# Designing a minibinder against a glyoxalase family protein

The target is a glyoxalase family protein from Alphaproteobacteria.

Target sequence: MTTQPIVVWAEIPVKDLKTSISFYDSVFGYRTEIDSSAPFAVLNGSTAGVGANLFQSDDTGTRGNVIHFAVDGTCEAAADRVRSAGGQVLGEAVEIPAGRFIMALDLDGNQIGLFQPHAA

Starting binder sequence: SILMKPLEEMTPEEVRHVHVHLLIAERLALNAGDERAYAEAKRDLAEFRALMRRYYRKRGIKLPQ

Computed backbone of the complex, before any changes:
Amino acid sequence: MTTQPIVVWAEIPVKDLKTSISFYDSVFGYRTEIDSSAPFAVLNGSTAGVGANLFQSDDTGTRGNVIHFAVDGTCEAAADRVRSAGGQVLGEAVEIPAGRFIMALDLDGNQIGLFQPHAA
Amino acid sequence: SILMKPLEEMTPEEVRHVHVHLLIAERLALNAGDERAYAEAKRDLAEFRALMRRYYRKRGIKLPQ
């Protein structure tokens, strides 16, 4: 059937949404607006492939982007492998209608998402 | 149910991650041409956005409109 891309989403922490929206729009030709419901902005370019958002954060100097990965099998099994490999798991699975996810840290403290799509 | 626990018990980071994962589901359904999954994801996003507007308002975060 279909295979998941390795990366399914990227989140980019920024100090100021308006300033950063202007930056990305001018560099890449996007037409991005701040979400009406959250301090958040989905970069508005192509709808093909993997998406990305900006989010407001005061901690941009010490934290990088948050990359969400598709996992095979359950996100719990992937979390076990994170622990076995020396990473850190940041909570329990969160269930949404489209699937489940667990947040974790890799060996270098990068925050990553372990996304388990719904089997349908 | 979109939420695993009461909205008031969620941190802003937890709320953001739920939001992101609903966006992921929408994007994957769109790219796969799965019209049923896409419609479900859009409905779930609309529902969660209403919850987020209340969540951030209670915390004094100014949002557009």

All structures and binding effects described here are computed predictions, and none has been tested experimentally.

## Trial 1

How would the binder mutations R16→K + R49→W change the interaction with the target?

Result: They are predicted to weaken it greatly.

In the starting design, R16 on the first helix forms a salt bridge with target E11 and lies against target F40 and F55. R49 on the second helix pairs with target D35. Lysine keeps the charge but lacks arginine's flat tip, while tryptophan is neutral and bulky. The variant has no reliable bound model, so the cause is unclear, and the starting design remains the current lead.

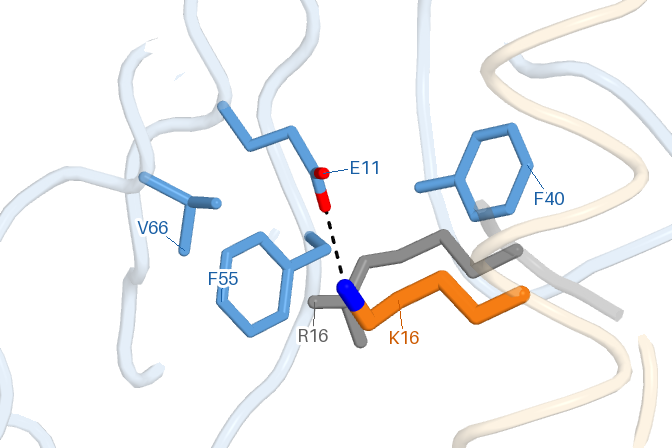
R16→K near target E11, F40 and F55, with the old side chain gray, the new one orange and target residues blue. Here and below, any dashes link polar atoms that lie close in one sampled model; the text counts only contacts that most of the models share.

## Trial 2

Can the E13→D + L28→H variant out-bind the current lead?

Result: No, it is predicted to fall short.

On the first helix, E13 makes a salt bridge with target R63 and a hydrogen bond to target Q111, and L28 touches target F115. Aspartate may be too short to reach those partners, and histidine makes a nonpolar contact more polar. Without a dependable pose, neither idea can be checked.

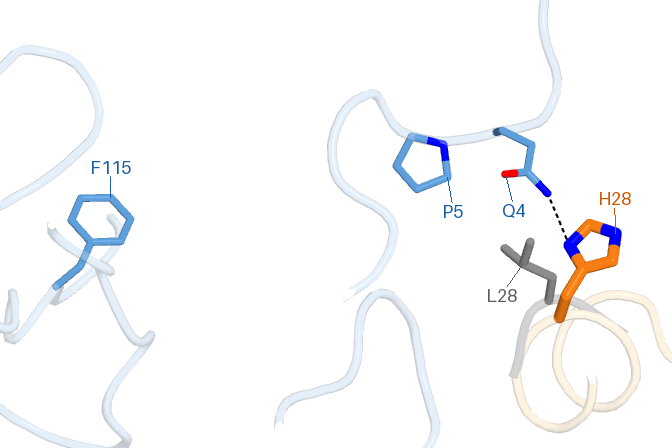
L28→H near target Q4, P5 and F115.

## Trial 3

Is L23→Q + R49→K affinity-enhancing, affinity-reducing or affinity-neutral?

Result: Affinity-neutral, by prediction, so the current lead stays.

L23, on the first helix, rests on target W9, F40 and V42, and glutamine keeps W9 and V42. K49 gives up the salt bridge and only grazes target D35 and S37. Elsewhere, binder H17 and R27 gain hydrogen bonds to target E11 and the T47 backbone, respectively, which may offset the losses.

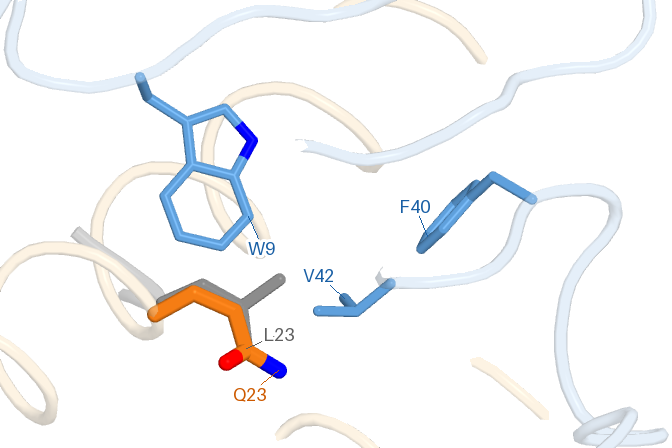
L23→Q beside target W9, F40 and V42.

## Trial 4

Does M4→S + L23→F improve or worsen binding to the target?

Result: It worsens predicted binding sharply.

M4, in the binder's opening loop, leans on target V94, which serine may be too small to cover. Phenylalanine at 23 brings a rigid ring to the hydrophobic patch around target W9. No convincing complex emerges to show which mutation matters.

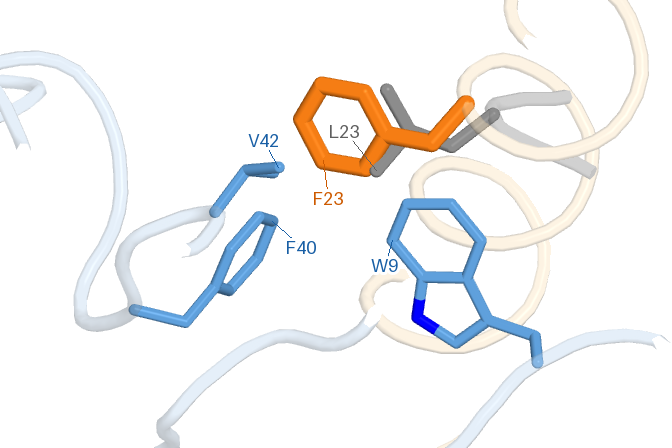
L23→F beside target W9, F40 and V42.

## Trial 5

What would D44→M + M52→L + Y56→L do to the interaction?

Result: They are expected to weaken it.

All three sit on the second helix and face target loops: D44 meets P97, M52 meets S37, and Y56 covers A38 and P39. Aromatic rings often pack well against proline, so losing the tyrosine may matter, but the variant's placement is too uncertain to say.

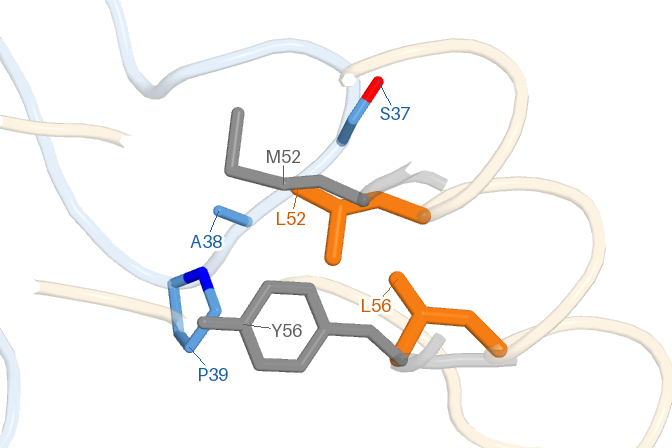
Y56→L and M52→L near target S37, A38 and P39.

## Trial 6

Can M4→S + H21→P bind more tightly than the current lead?

Result: No, it falls far short in the prediction.

H21 hydrogen-bonds to target H68 and nestles among target I96, F101 and F115. Proline cannot donate a backbone hydrogen bond and could kink the first helix here. No trustworthy pose is found, though, and M4→S, shared with trial 4, may also contribute.

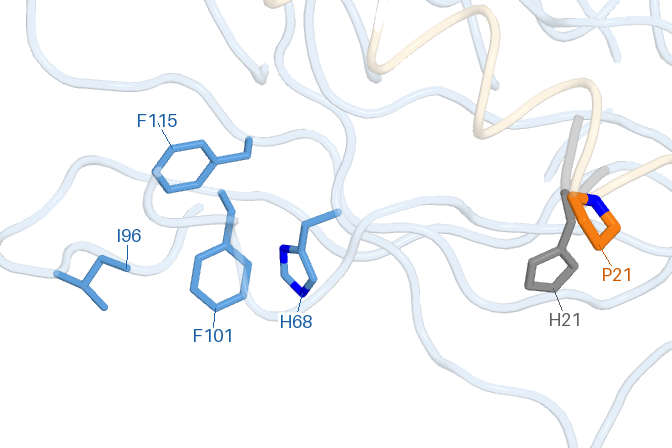
H21→P among target H68, I96, F101 and F115.

## Trial 7

Would you class R16→I + H21→A + M52→Q as enhancing, reducing or neutral for affinity?

Result: Affinity-enhancing, as modeled. This variant becomes the current lead.

I16 loses the salt bridge to target E11 and the packing on F40 and F55. A21 keeps target F101 and F115 but leaves H68 and I96, while Q52 still touches target S37. Binder V18 newly reaches target F101. The lost contacts do not explain a gain, although a smaller residue at 21 might let the helix settle more comfortably.

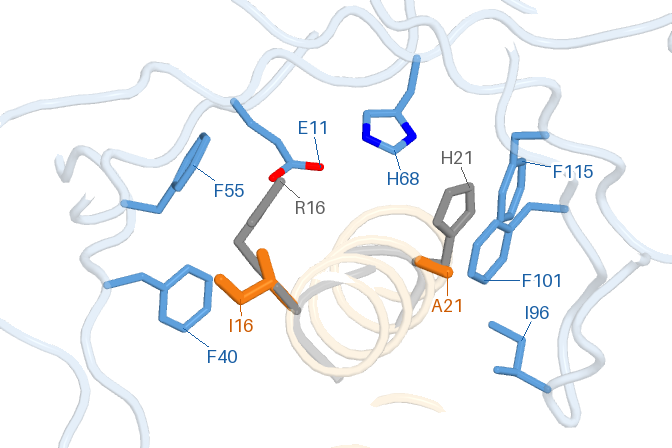
H21→A and R16→I with target E11, F40, F55, H68, I96, F101 and F115.

## Trial 8

Is binding improved or worsened by A21→H + N31→Q + D44→H?

Result: Worsened, according to the prediction.

H21 regains its hydrogen bond to target H68 and its wider packing, while binder V18 loses target F101. Q31, on the first helix, bonds to the target backbone at T47 as well as G49, and H44 stays on target P97. Extra hydrogen bonds evidently do not guarantee a better design. The outcome fits a preference for alanine at 21 without isolating it.

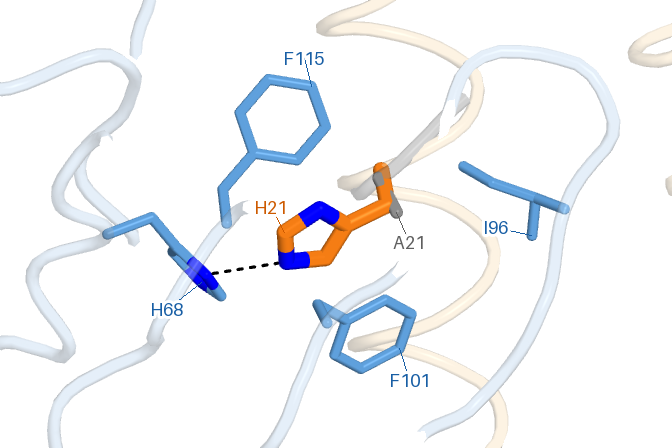
A21→H among target H68, I96, F101 and F115.

## Trial 9

How would L23→F + N31→F alter the interaction?

Result: They would weaken it, the modeling suggests.

F23 touches the same target residues as leucine: W9, F40 and V42. F31 cannot make asparagine's hydrogen bond to the target G49 backbone and merely brushes target T2 and T3. A ring may suit this loop's polar backbone poorly, although binder R27 picks up a bond to G49 and F23 could share the blame.

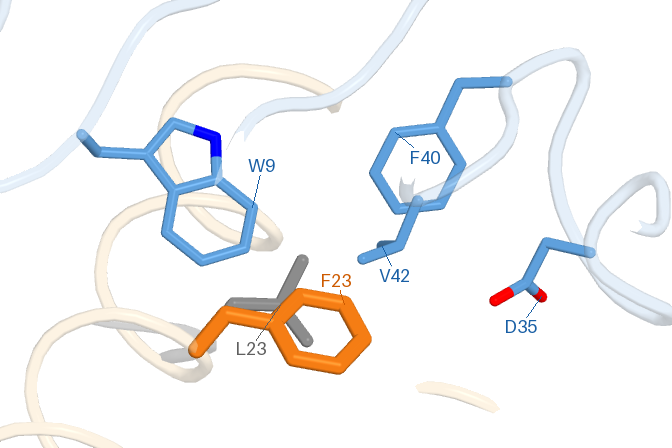
L23→F with target W9, D35, F40 and V42.

## Trial 10

Can the L28→F + D44→V variant out-bind the current lead?

Result: No, it is predicted to tie, and the current lead is kept.

L28 now rests on target P5, whereas the larger phenylalanine reaches target Q4, V8 and P117. V44 touches target P97 just as aspartate does, and binder L23 loses target V42. Broader packing at 28 brings no net benefit in this pairing.

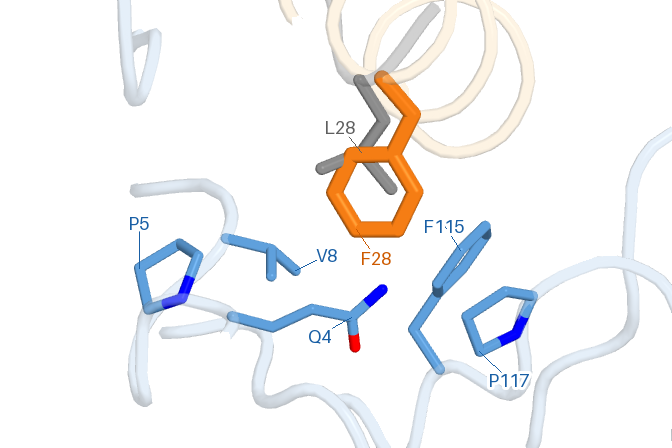
L28→F near target Q4, P5, V8, F115 and P117.

## Trial 11

Which describes I16→R + R49→E + Y56→F: affinity-enhancing, affinity-reducing or affinity-neutral?

Result: Affinity-neutral in the prediction, leaving the current lead in place.

R16 recovers its salt bridge to target E11 and its aromatic neighbors, but sits near the like charge of target R63. E49 turns attraction to target D35 into likely repulsion. F56 keeps target A38 and P39 while losing S37. Gains and losses may cancel, and neither arginine's salt bridge appears indispensable.

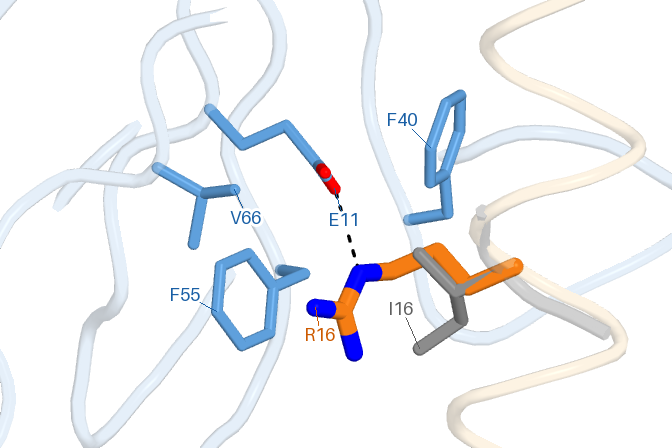
I16→R near target E11, F40, F55 and V66.

## Trial 12

Can you tell whether E13→P + I16→F + Y56→E improves or worsens binding to the target?

Result: It is predicted to worsen it greatly.

Proline removes the carboxylate that engages target R63 and Q111. Phenylalanine adds bulk near target E11, and glutamate puts a charge where tyrosine covers target A38 and P39. Any of these could hurt, and no credible pose is available to separate them.

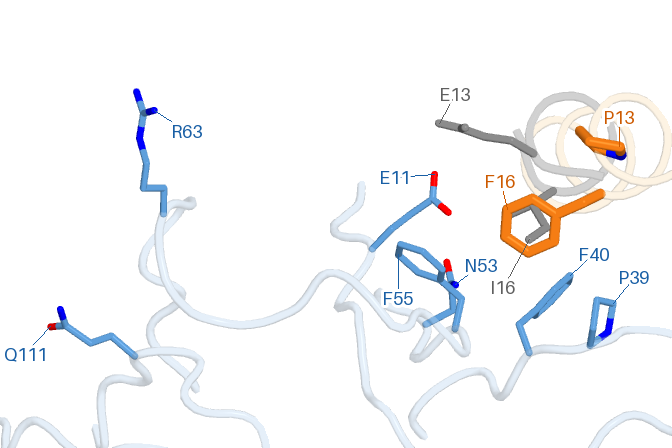
I16→F and E13→P with target E11, F40, F55, R63 and Q111.

## Trial 13

How would E13→L + L28→M affect the interaction?

Result: They are predicted to weaken it.

L13 trades the salt bridge to target R63 and the hydrogen bond to Q111 for contact with target F55. M28 moves from target P5 to Q4, V8, F115 and P117. Since similar packing at 28 accompanies a tie in trial 10, losing glutamate is the likelier cause. Every variant that replaces E13 fares worse, though always alongside other mutations.

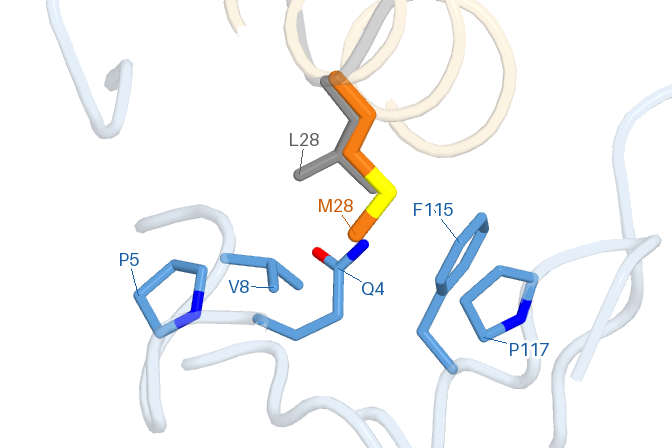
L28→M near target Q4, P5, V8, F115 and P117.

## Trial 14

Can V20→E + A21→Y outperform the current lead in binding?

Result: No, it is expected to fall far short.

V20, on the first helix, sits against target W9, E11 and H68, so glutamate would bring a negative charge next to E11. Tyrosine may crowd the space alanine occupies by target F101 and F115. Both explanations are inferences, as no reliable complex is modeled.

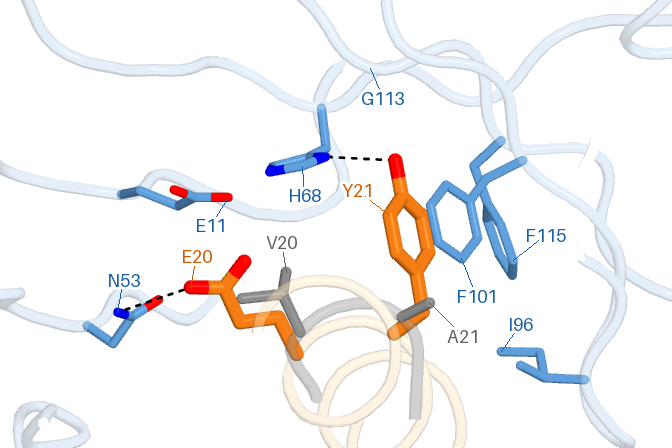
A21→Y and V20→E with target E11, H68, I96, F101 and F115.

## Trial 15

Is M4→N + V20→T enhancing, reducing or neutral for affinity?

Result: Affinity-enhancing, by prediction. The variant takes over as the current lead.

Where M4 only touches target E95, N4 packs on V94 and E95, hydrogen-bonds to the target backbone at A93 and E95, and pairs its own backbone with that of E95. Threonine, shaped much like valine, keeps target W9, E11 and H68 while adding a hydrogen bond to E11. Both mutations plausibly help by supplying polar partners with little bulk, but their shares are unknown.

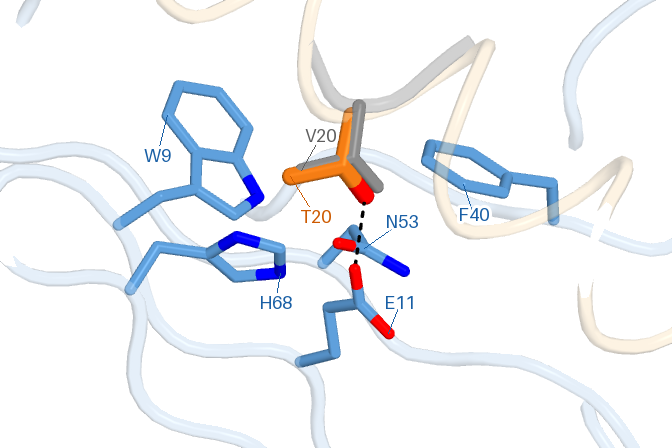
V20→T beside target W9, E11, F40 and H68.

## Trial 16

Does L3→N + I24→F + R27→H improve or worsen binding?

Result: It worsens modeled binding greatly.

L3, in the opening loop, hardly meets the target. On the first helix, I24 fits among target V8, W9, H68 and F115, where a ring may be too large. Histidine shortens R27's reach toward target W9 and T47. With no dependable pose, these remain guesses.

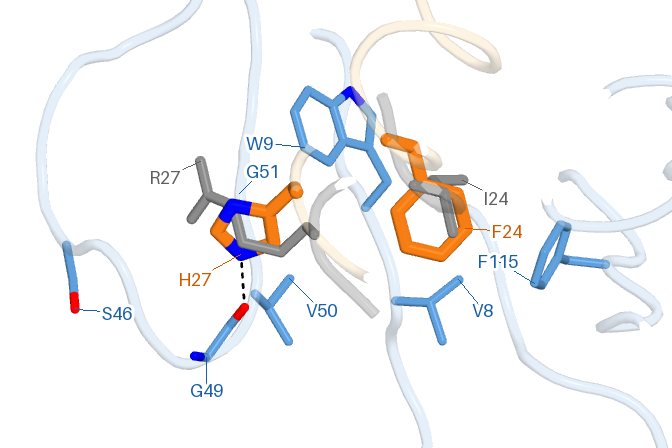
R27→H and I24→F near target V8, W9, G49 and F115.

## Trial 17

How would A21→G + R27→G + Y56→K change the interaction?

Result: They are predicted to weaken it greatly.

The glycines remove side chains that touch target F101, F115, W9 and T47, and may loosen the first helix. Lysine replaces the ring lying over target S37, A38 and P39. The bound arrangement is too uncertain to single out a cause.

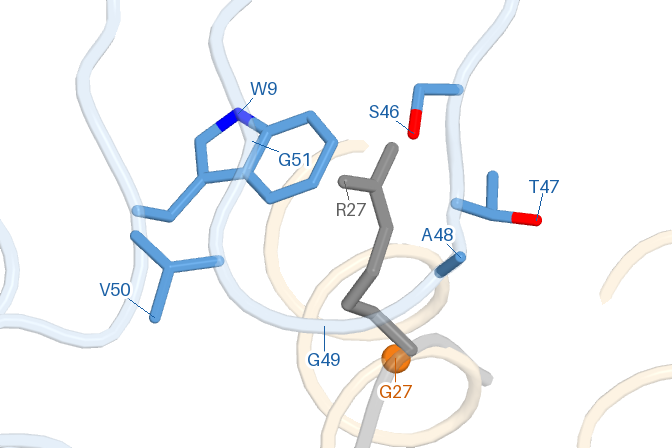
R27→G near target W9 and the loop from S46 to G51.

## Trial 18

Can the L3→V + L22→F variant out-bind the current lead?

Result: Yes, it is predicted to, and it becomes the current lead.

V3, like leucine, only skims the target, now at V94 and E95. F22, on the first helix, keeps leucine's contact with target I96, and its ring may cover that hydrophobic side chain better. Binder N4 loses its bond to target A93, and A21 loses target F115, so the contacts alone do not account for the gain.

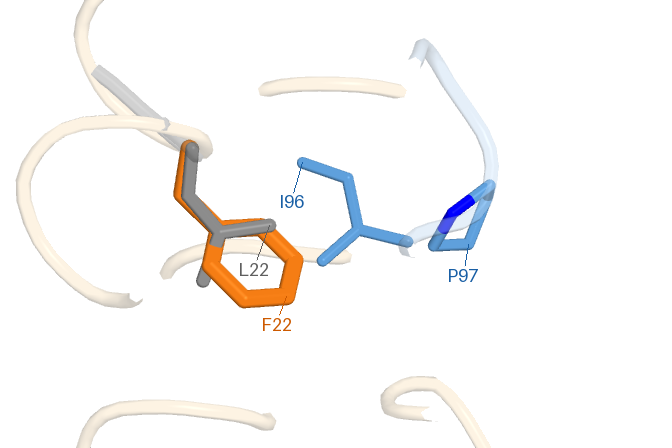
L22→F beside target I96 and P97.

## What this target wants from a binder

The best design carries L3→V + M4→N + R16→I + V20→T + H21→A + L22→F + M52→Q. It is predicted to bind far better than the starting design, with a confidently modeled interface.

Final binder sequence: SIVNKPLEEMTPEEVIHVHTAFLIAERLALNAGDERAYAEAKRDLAEFRALQRRYYRKRGIKLPQ

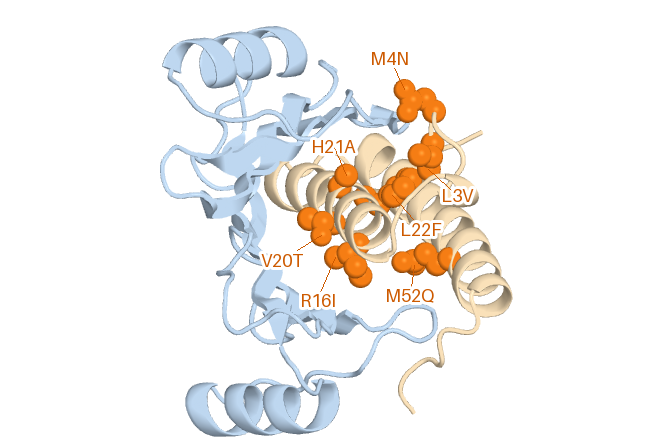
The final complex, with the target pale blue, the binder pale orange and side chains that differ from the start as orange spheres.

The predictions favor an intact first helix lying across the target's strands, with nonpolar side chains on its hydrophobic patches. Binder L23 and I24 meet target W9, V18 and A21 meet F101, F22 meets I96, and I16 meets F40 and F55 in the final model. Position 21 seems best served by alanine, which is small yet supports a helix.

They also favor well-placed polar groups: binder E13 for target R63 and Q111, H17 and T20 for target E11, and N4 and N31 for the target backbone at E95 and G49. The long R27 reaches target W9 and T47. On the second helix, a ring at 56 appears to suit target A38 and P39, while position 49 seems more tolerant.

The predictions discourage proline or glycine in the first helix, a negative charge at 20, large side chains at 21, phenylalanine at 23, 24 or 31, and replacing E13, R27 or the ring at 56. Because every trial combines mutations, each of these preferences is an inference.